Interviewer: The target is a pyridoxamine 5'-phosphate oxidase N-terminal domain-containing protein from Pseudomonadota.

Target sequence: MWETSAINGDENMTESECDAFLRQIRIGTLCTLNEDGSPNAVPLWYEWNGEKIRLFSSRDTGKVRRLTNDPRACFSVEDPVGVPEAWVTVEGTIRILNRGGKELAVKLAKLYYEGEQRTQTVAKWSKKNDWVLLELTPSRIRSMT

Starting minibinder: MKVEAASYQVERLAEGEYEVTFTVLADGEEYVLTRRSSDASEAVIRLMAQMEARLGVKIFEPGVTW

The predicted pose of the binder on its target:
């Protein structure tokens, strides 16, 4: 079960609105913790499946090392500058899974890329074997619209 | 090719209707792509990927290989 709350008197999205917002193609920011507890942030592709934020990564990366040490995370997505302000943040913990990462990487390459770039990326990533799946289970969702 | 800058601009044409422009400055030249869309976030992502393909460059790494 996750919580929602209003910020600065603006309206929270309903659960249905958050779901729709997260399902749209966006680039989100993954916040994780360095060993000393300080924050780190990196932008990523993602998938919201109605229950969890799913991310993929190569195994030997800083984000995977940080999450191995401390699984707490926050994932933030927002509309771009120039449209009415809207955003969702998802706080929770990430499980690192040894299966599913390649499938998600290929799925998202098909979704985010088109044409020859899509074809070449799918071919290249299908041959890599160092993928992990990062599965964020929400404990708190905040939003604004 | 060396990308010196990349940016986007969103212009609201009507409620829920946007014109999105993605601009890249590379090797001293300016490259521009424009798209109308009801989903500005998707449009930015599509235009950026299209610019990458057109110019043979990387503007955004999807956060997956490093």
């Amino acid at each position: 079960m996750w919580e929602t709350s209003a910020i600065n008197g603006d309206e929270n999205m309903t659960e249905s609105e958050c779901d729709a917002f997260l399902r749209q193609i966006r680039i989100g920011t993954l916040c994780t913790l360095n060993e000393d507890g300080s924050p780190n942030a990196v932008p990523l592709w993602y998938e919201w499946n109605g229950e969890k934020i799913r991310l993929f990564s190569s195994r030997d990366t800083g984000k995977v090392r940080r999450l191995t040490n401390d699984p707490r995370a926050c994932f933030s997505v927002e509309d771009p500058v120039g449209v009415p302000e809207a955003w969702v943040t998802v706080e929770g913990t990430i499980r690192i899974l040894n299966r599913g990462g390649k499938e998600l990487a290929v799925k998202l390459a098909k979704l985010y890329y088109e044409g020859e770039q899509r074809t070449q990326t799918v071919a290249k990533w299908s041959k890599k074997n160092d993928w992990v799946l990062l599965e964020l289970t929400p404990s708190r969702i905040r939003s604004m619209t | 090719m060396k990308v010196e800058a990349a940016s986007y601009q969103v212009e609201r044409l009507a409620e829920g209707e946007y014109e999105v422009t993605f601009t890249v400055l590379a090797d001293g030249e300016e490259y521009v792509l424009t798209r109308r869309s009801s989903d500005a976030s998707e449009a930015v992502i599509r235009l950026m990927a299209q610019m990458e393909a057109r110019l043979g460059v990387k503007i955004f790494e999807p956060g997956v290989t490093w």

Designer: All structures and effects on binding here are a model's predictions, presumably reasonable guesses but not measurements.

Interviewer: Does R46N, in the binder's helix, improve complementarity with the target?

Designer: No, predicted binding worsens sharply. R46 hydrogen-bonds to the backbone of target L111 and Y112 and forms a salt bridge with E114. Asparagine is neutral and probably too short to do the same, and the mutant has no reliable bound position.

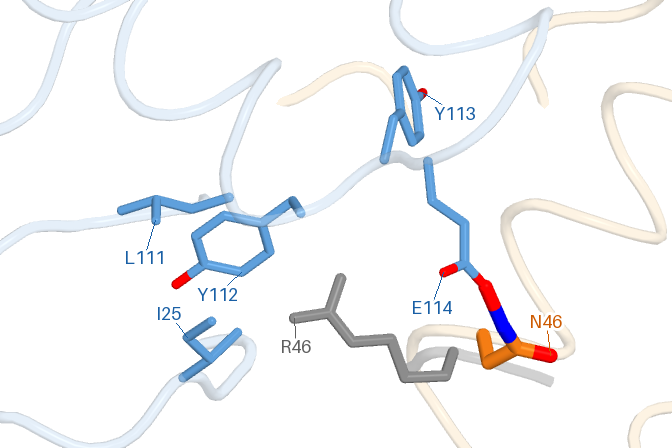
R46N beside target L111, Y112 and E114, with the old side chain gray, the new one orange and target residues blue. Here and below, any dashes link polar atoms that lie close in one sampled model; the text counts only contacts that most of the models share.

Interviewer: Relative to the starting template, would the loop substitutions F60V and E61W be expected to raise or lower binding?

Designer: They are predicted to lower it a great deal. Binder F60 rests against target I27, P43, L44 and W45, while E61 only grazes P43. No convincing complex forms, perhaps because valine cannot cover that hydrophobic patch, though the tryptophan may share the blame.

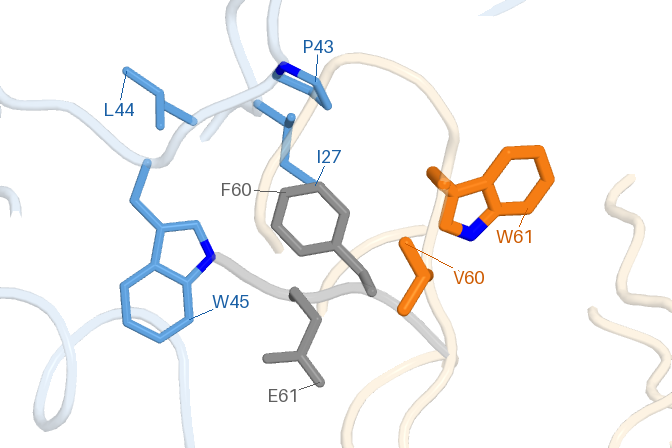
F60V and E61W overlaid on the template's pose, near target I27, P43, L44 and W45.

Interviewer: Before I order A49Y with V64D, is the pair predicted to hurt binding?

Designer: No, it is predicted to help, and becomes the template. In the helix, alanine touches only target Y113; tyrosine also reaches Y112 and W45, hydrogen-bonding to the latter. In the loop, aspartate gives up valine's contact with target W125 but adds F56 packing, a backbone hydrogen bond to S57 and a salt bridge with K128. Either substitution could drive the gain.

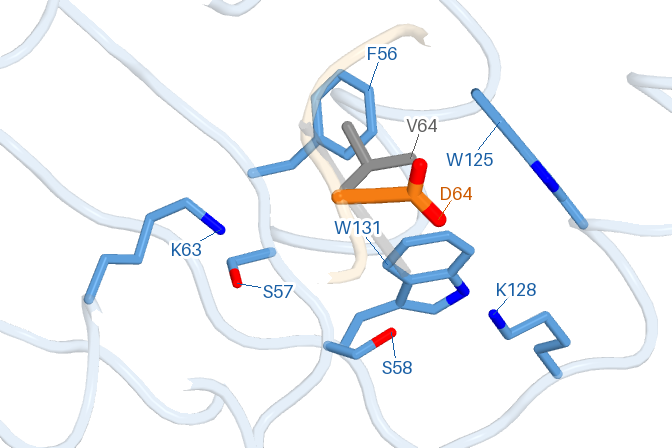
V64D among target F56, S57, S58, W125, K128 and W131.

Interviewer: How does R46Y change predicted affinity?

Designer: It probably lowers it severely, leaving no dependable pose. Tyrosine has length, but lacks the positive charge that pairs with target E114, and its rigid ring may fit poorly against the target backbone.

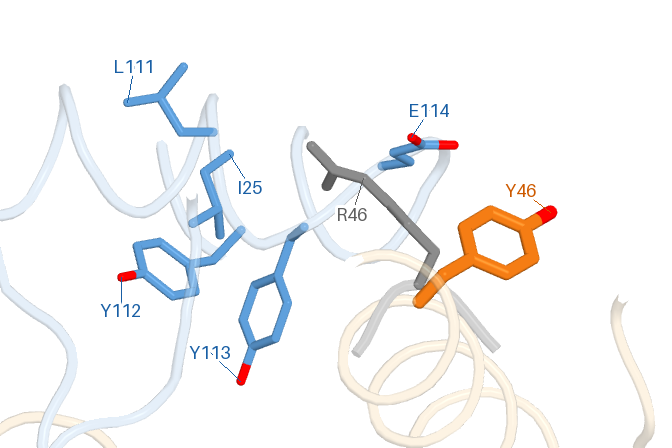
R46Y near target L111, Y112 and E114.

Interviewer: Can D39N with R46H be regarded as beneficial?

Designer: No, the pair is predicted to be detrimental. In a binder loop, N39 turns a glancing contact with target Q24 into a hydrogen bond. Histidine keeps arginine's bond to target L111 but loses Y112 and the E114 salt bridge. Binder R35 picks up that bridge, apparently without making up the difference.

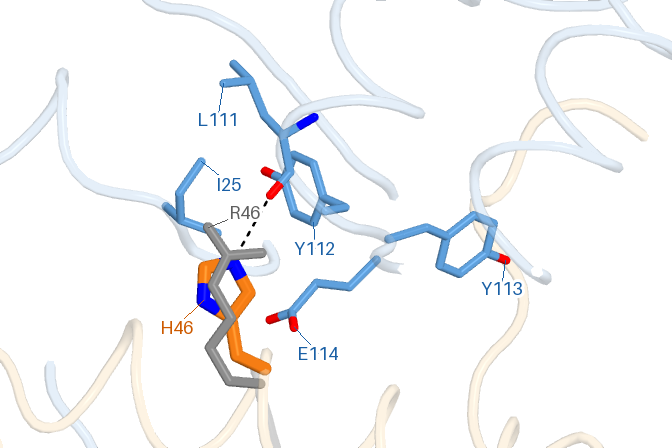
R46H alongside target L111, Y112 and E114.

Interviewer: Might the Y49Q mutant be expected to bind more poorly?

Designer: Yes, much poorer binding is expected. Glutamine still touches target Y113 but loses W45 and Y112, and binder P62 and D64 lose contacts too. I infer that the tyrosine both fills this aromatic patch and helps seat the loop.

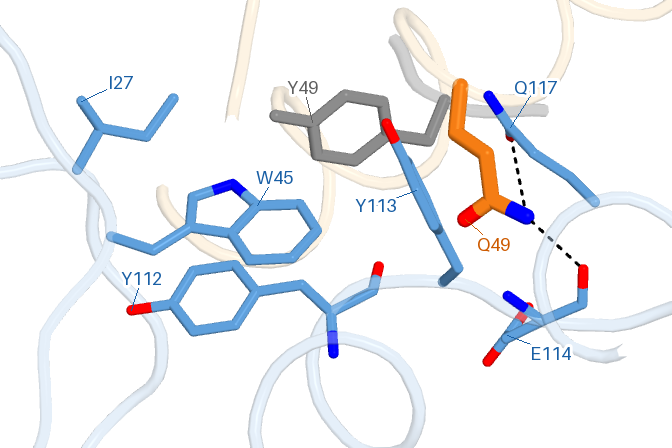
Y49Q facing target W45, Y112 and Y113.

Interviewer: Does V10W, in the binder's first strand, improve the fit?

Designer: No, modelled binding is far worse. Valine touches target G82, whereas tryptophan spreads from P80 to V83, and binder Y8 loses its packing against P80. The larger ring may crowd out its neighbour.

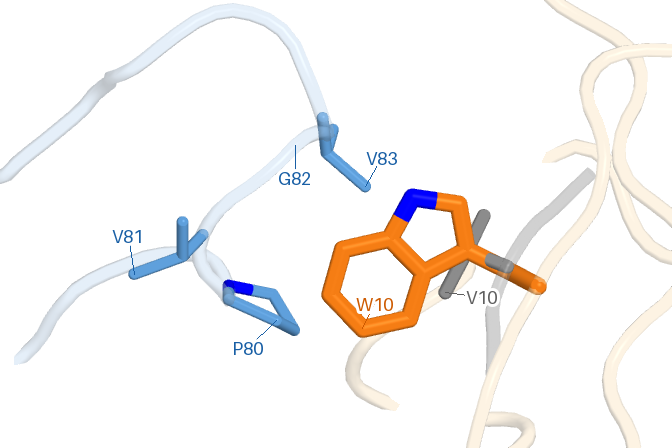
V10W against target P80, V81, G82 and V83.

Interviewer: Compared with the template, would R46L be predicted to raise or lower binding?

Designer: A steep drop is predicted, with no trustworthy complex. Leucine's side chain can neither hydrogen-bond to the backbone of target L111 and Y112 nor pair with E114, which suggests hydrophobic bulk is no substitute here.

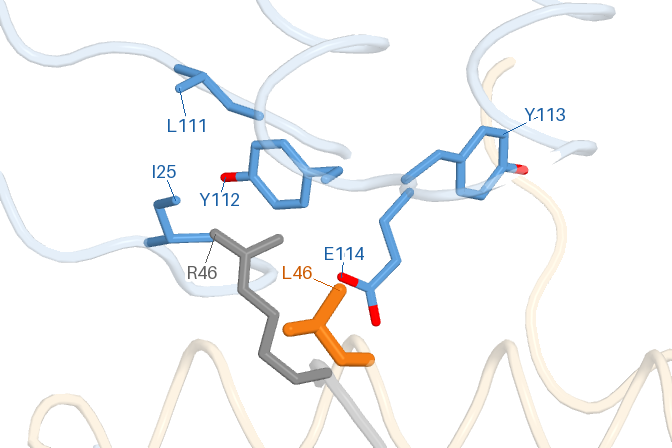
R46L next to target L111, Y112 and E114.

Interviewer: Before Y49R with P62D goes on the order sheet, is it expected to hurt binding?

Designer: Yes, predicted binding suffers badly, and the binder's placement becomes uncertain. In the template, Y49 sits among the target's aromatic rings, and P62 lies against target W45 and W125. Charged side chains plausibly suit these surfaces poorly, but their effects cannot be separated.

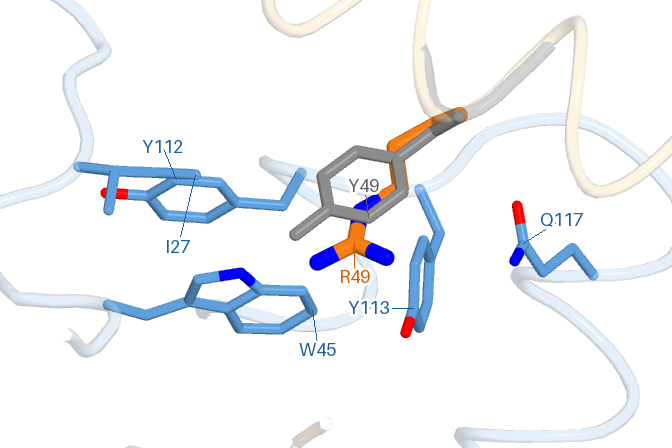
Y49R overlaid on the template's pose, near target W45, Y112 and Y113.

Interviewer: What do D39Q and P62E together do to modelled affinity?

Designer: They probably lower it. Binder Q39 makes closer contact with target Q24, but glutamate abandons proline's contacts with target W45 and W125 and merely brushes P43. Binder D64 also loses part of its hold, so proline may help shape the loop.

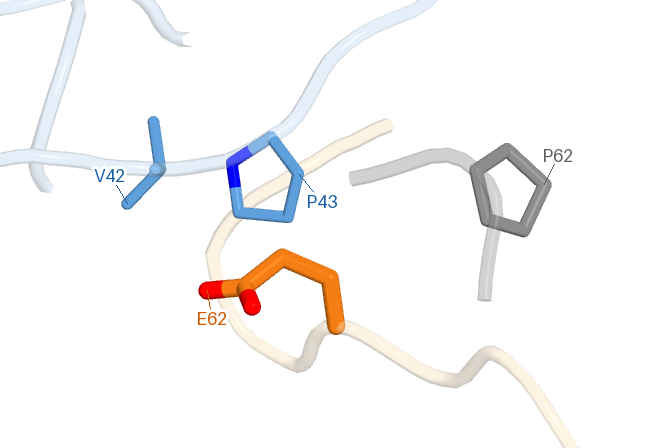
P62E near target V42 and P43, with the old binder overlaid on the new pose.

Interviewer: Is S41E with E42Q beneficial for engaging the target?

Designer: No, it is predicted to be highly detrimental, with no settled binding mode. Early in the binder's helix, S41 touches target P80 and E42 touches target I25. Glutamate might be too large at 41, or repelled by target E78 and D79, but neither substitution appears alone.

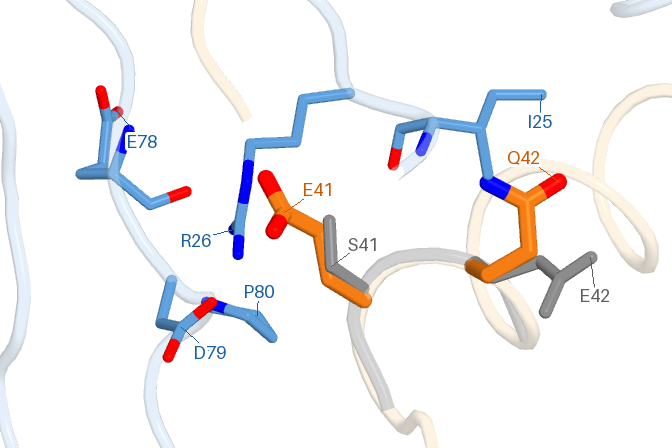
S41E and E42Q overlaid on the template's pose, near target I25, E78, D79 and P80.

Interviewer: Might A40W with W66M be expected to bind more weakly?

Designer: Yes, far weaker binding is expected. In the helix, W40 lies against target D79, P80 and V83, where alanine hardly reaches. At the binder's tip, however, methionine loses tryptophan's packing with target V42 and the backbone bond to K63. Other loop hydrogen bonds vanish too, and these losses may outweigh the added packing.

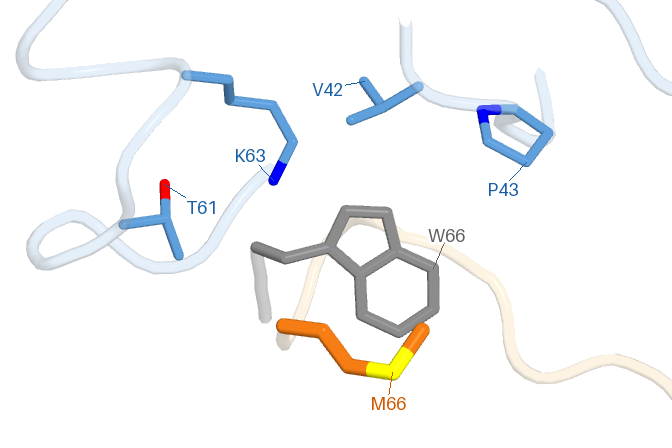
W66M near target V42, T61 and K63.

Interviewer: Do I45Y and D64T improve complementarity?

Designer: No, computed binding worsens greatly. The binder's helical I45 covers target I25, R26 and I27, and tyrosine loses I25. Threonine retains only target W131 among aspartate's partners. Both sites appear to fit less well, so either could be responsible.

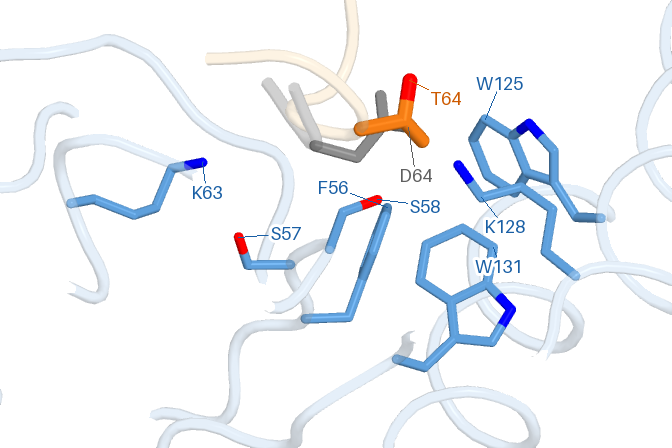
D64T among target F56, S57, S58, K128 and W131.

Interviewer: Would E52R be expected to raise or lower binding relative to the template?

Designer: It is predicted to lower it substantially. From the binder's helix, E52 hydrogen-bonds to target Q117, while arginine finds no lasting partner and the loop's contacts shift. The position seems to need a hydrogen-bond acceptor or a negative charge.

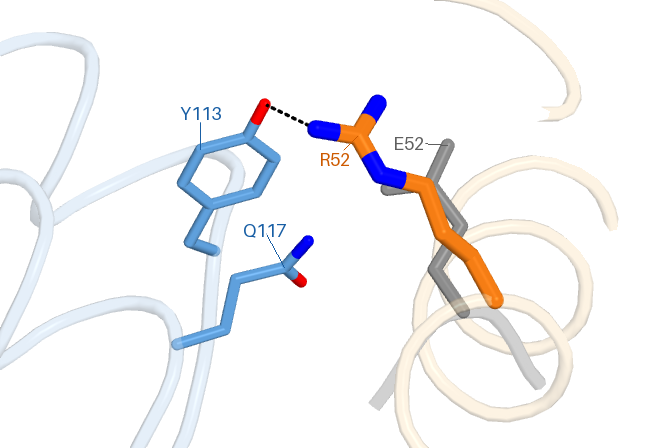
E52R beside target Y113 and Q117.

Interviewer: Before I order D64Q, is it predicted to hurt binding?

Designer: No, it should help according to the prediction, and this mutant becomes the template. Glutamine gives up target W131 and the K128 salt bridge, but packs against L44, W45 and F56 and hydrogen-bonds to the backbones of the last two. Binder G63 also gains a backbone bond with target P43. The longer amide can donate hydrogen bonds, which may explain its advantage over aspartate.

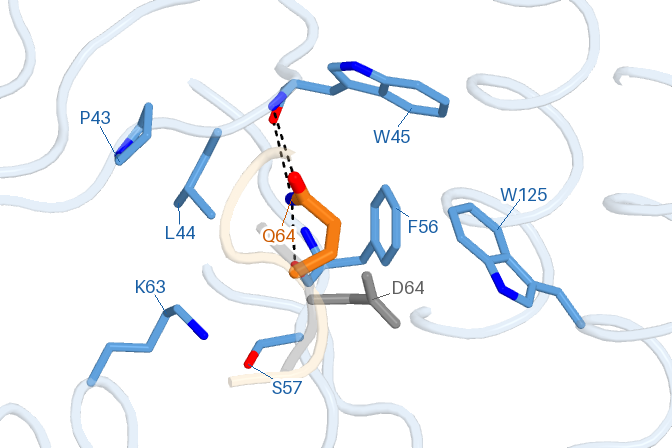
D64Q among target P43, L44, W45, F56 and S57.

Interviewer: How does G63I change computed affinity?

Designer: It is predicted to stay about the same, so the template keeps glycine. Isoleucine exchanges this loop position's backbone bonds to target P43 and K63 for packing against W125 and W131. The gains and losses seem to cancel.

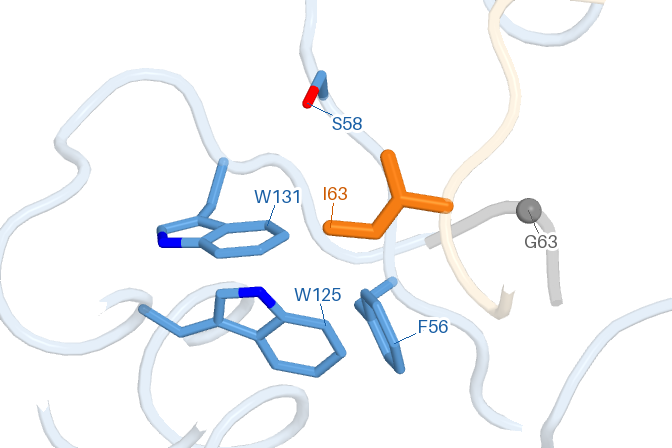
G63I near target W125 and W131, with the old binder overlaid on the new pose.

Interviewer: Can D39S with Y49A be considered beneficial?

Designer: No, it is expected to be strongly detrimental. Serine preserves the hydrogen bond that binder D39 now makes to target Q24. Alanine touches target Y113 and E114 but loses W45, and binder R46 loses its bond to target Y112. The missing ring is the likelier cause, consistent with Y49Q.

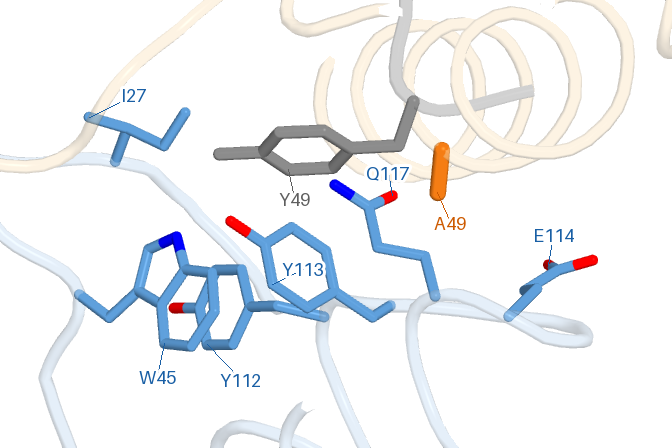
Y49A facing target W45, Y112, Y113 and E114.

Interviewer: Which design is best overall?

Designer: The one carrying A49Y and V64Q, the latter reached through aspartate. Its modelled interface is confident, and it is predicted to bind far better than the starting design.

Final sequence: MKVEAASYQVERLAEGEYEVTFTVLADGEEYVLTRRSSDASEAVIRLMYQMEARLGVKIFEPGQTW

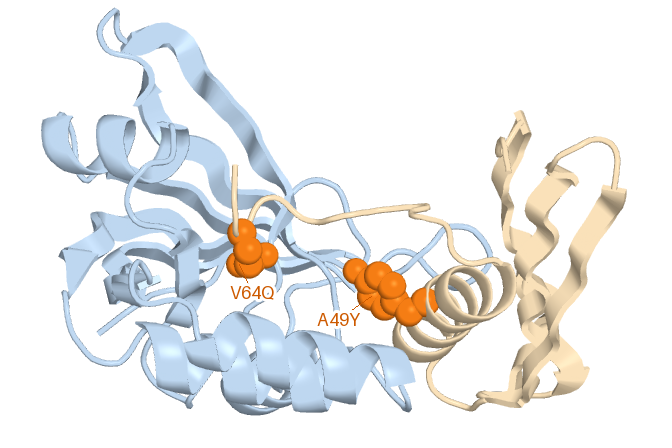
The final complex, with the target pale blue, the binder pale orange and side chains that differ from the start as orange spheres.

Interviewer: What does this target want from a binder?

Designer: The predictions favor a helix and a terminal loop that both engage it. On the helix, they favor arginine at 46 for target E114 and the L111 and Y112 backbone, tyrosine at 49 for target W45 and Y113, and glutamate at 52 for target Q117. In the loop, they favor glutamine at 64, whose amide reaches the target backbone at W45 and F56.

Binder I45, F60, P62 and W66 supply hydrophobic packing that looks worth keeping, though that evidence comes from paired substitutions. Position 63 accepts glycine or isoleucine. The predictions argue against replacing R46, removing the ring at 49, reversing the charge at 52 or putting tryptophan at 10, and more tentatively against acidic residues at 41 and 62. Extra contact at one position tends not to pay when established contacts are lost elsewhere.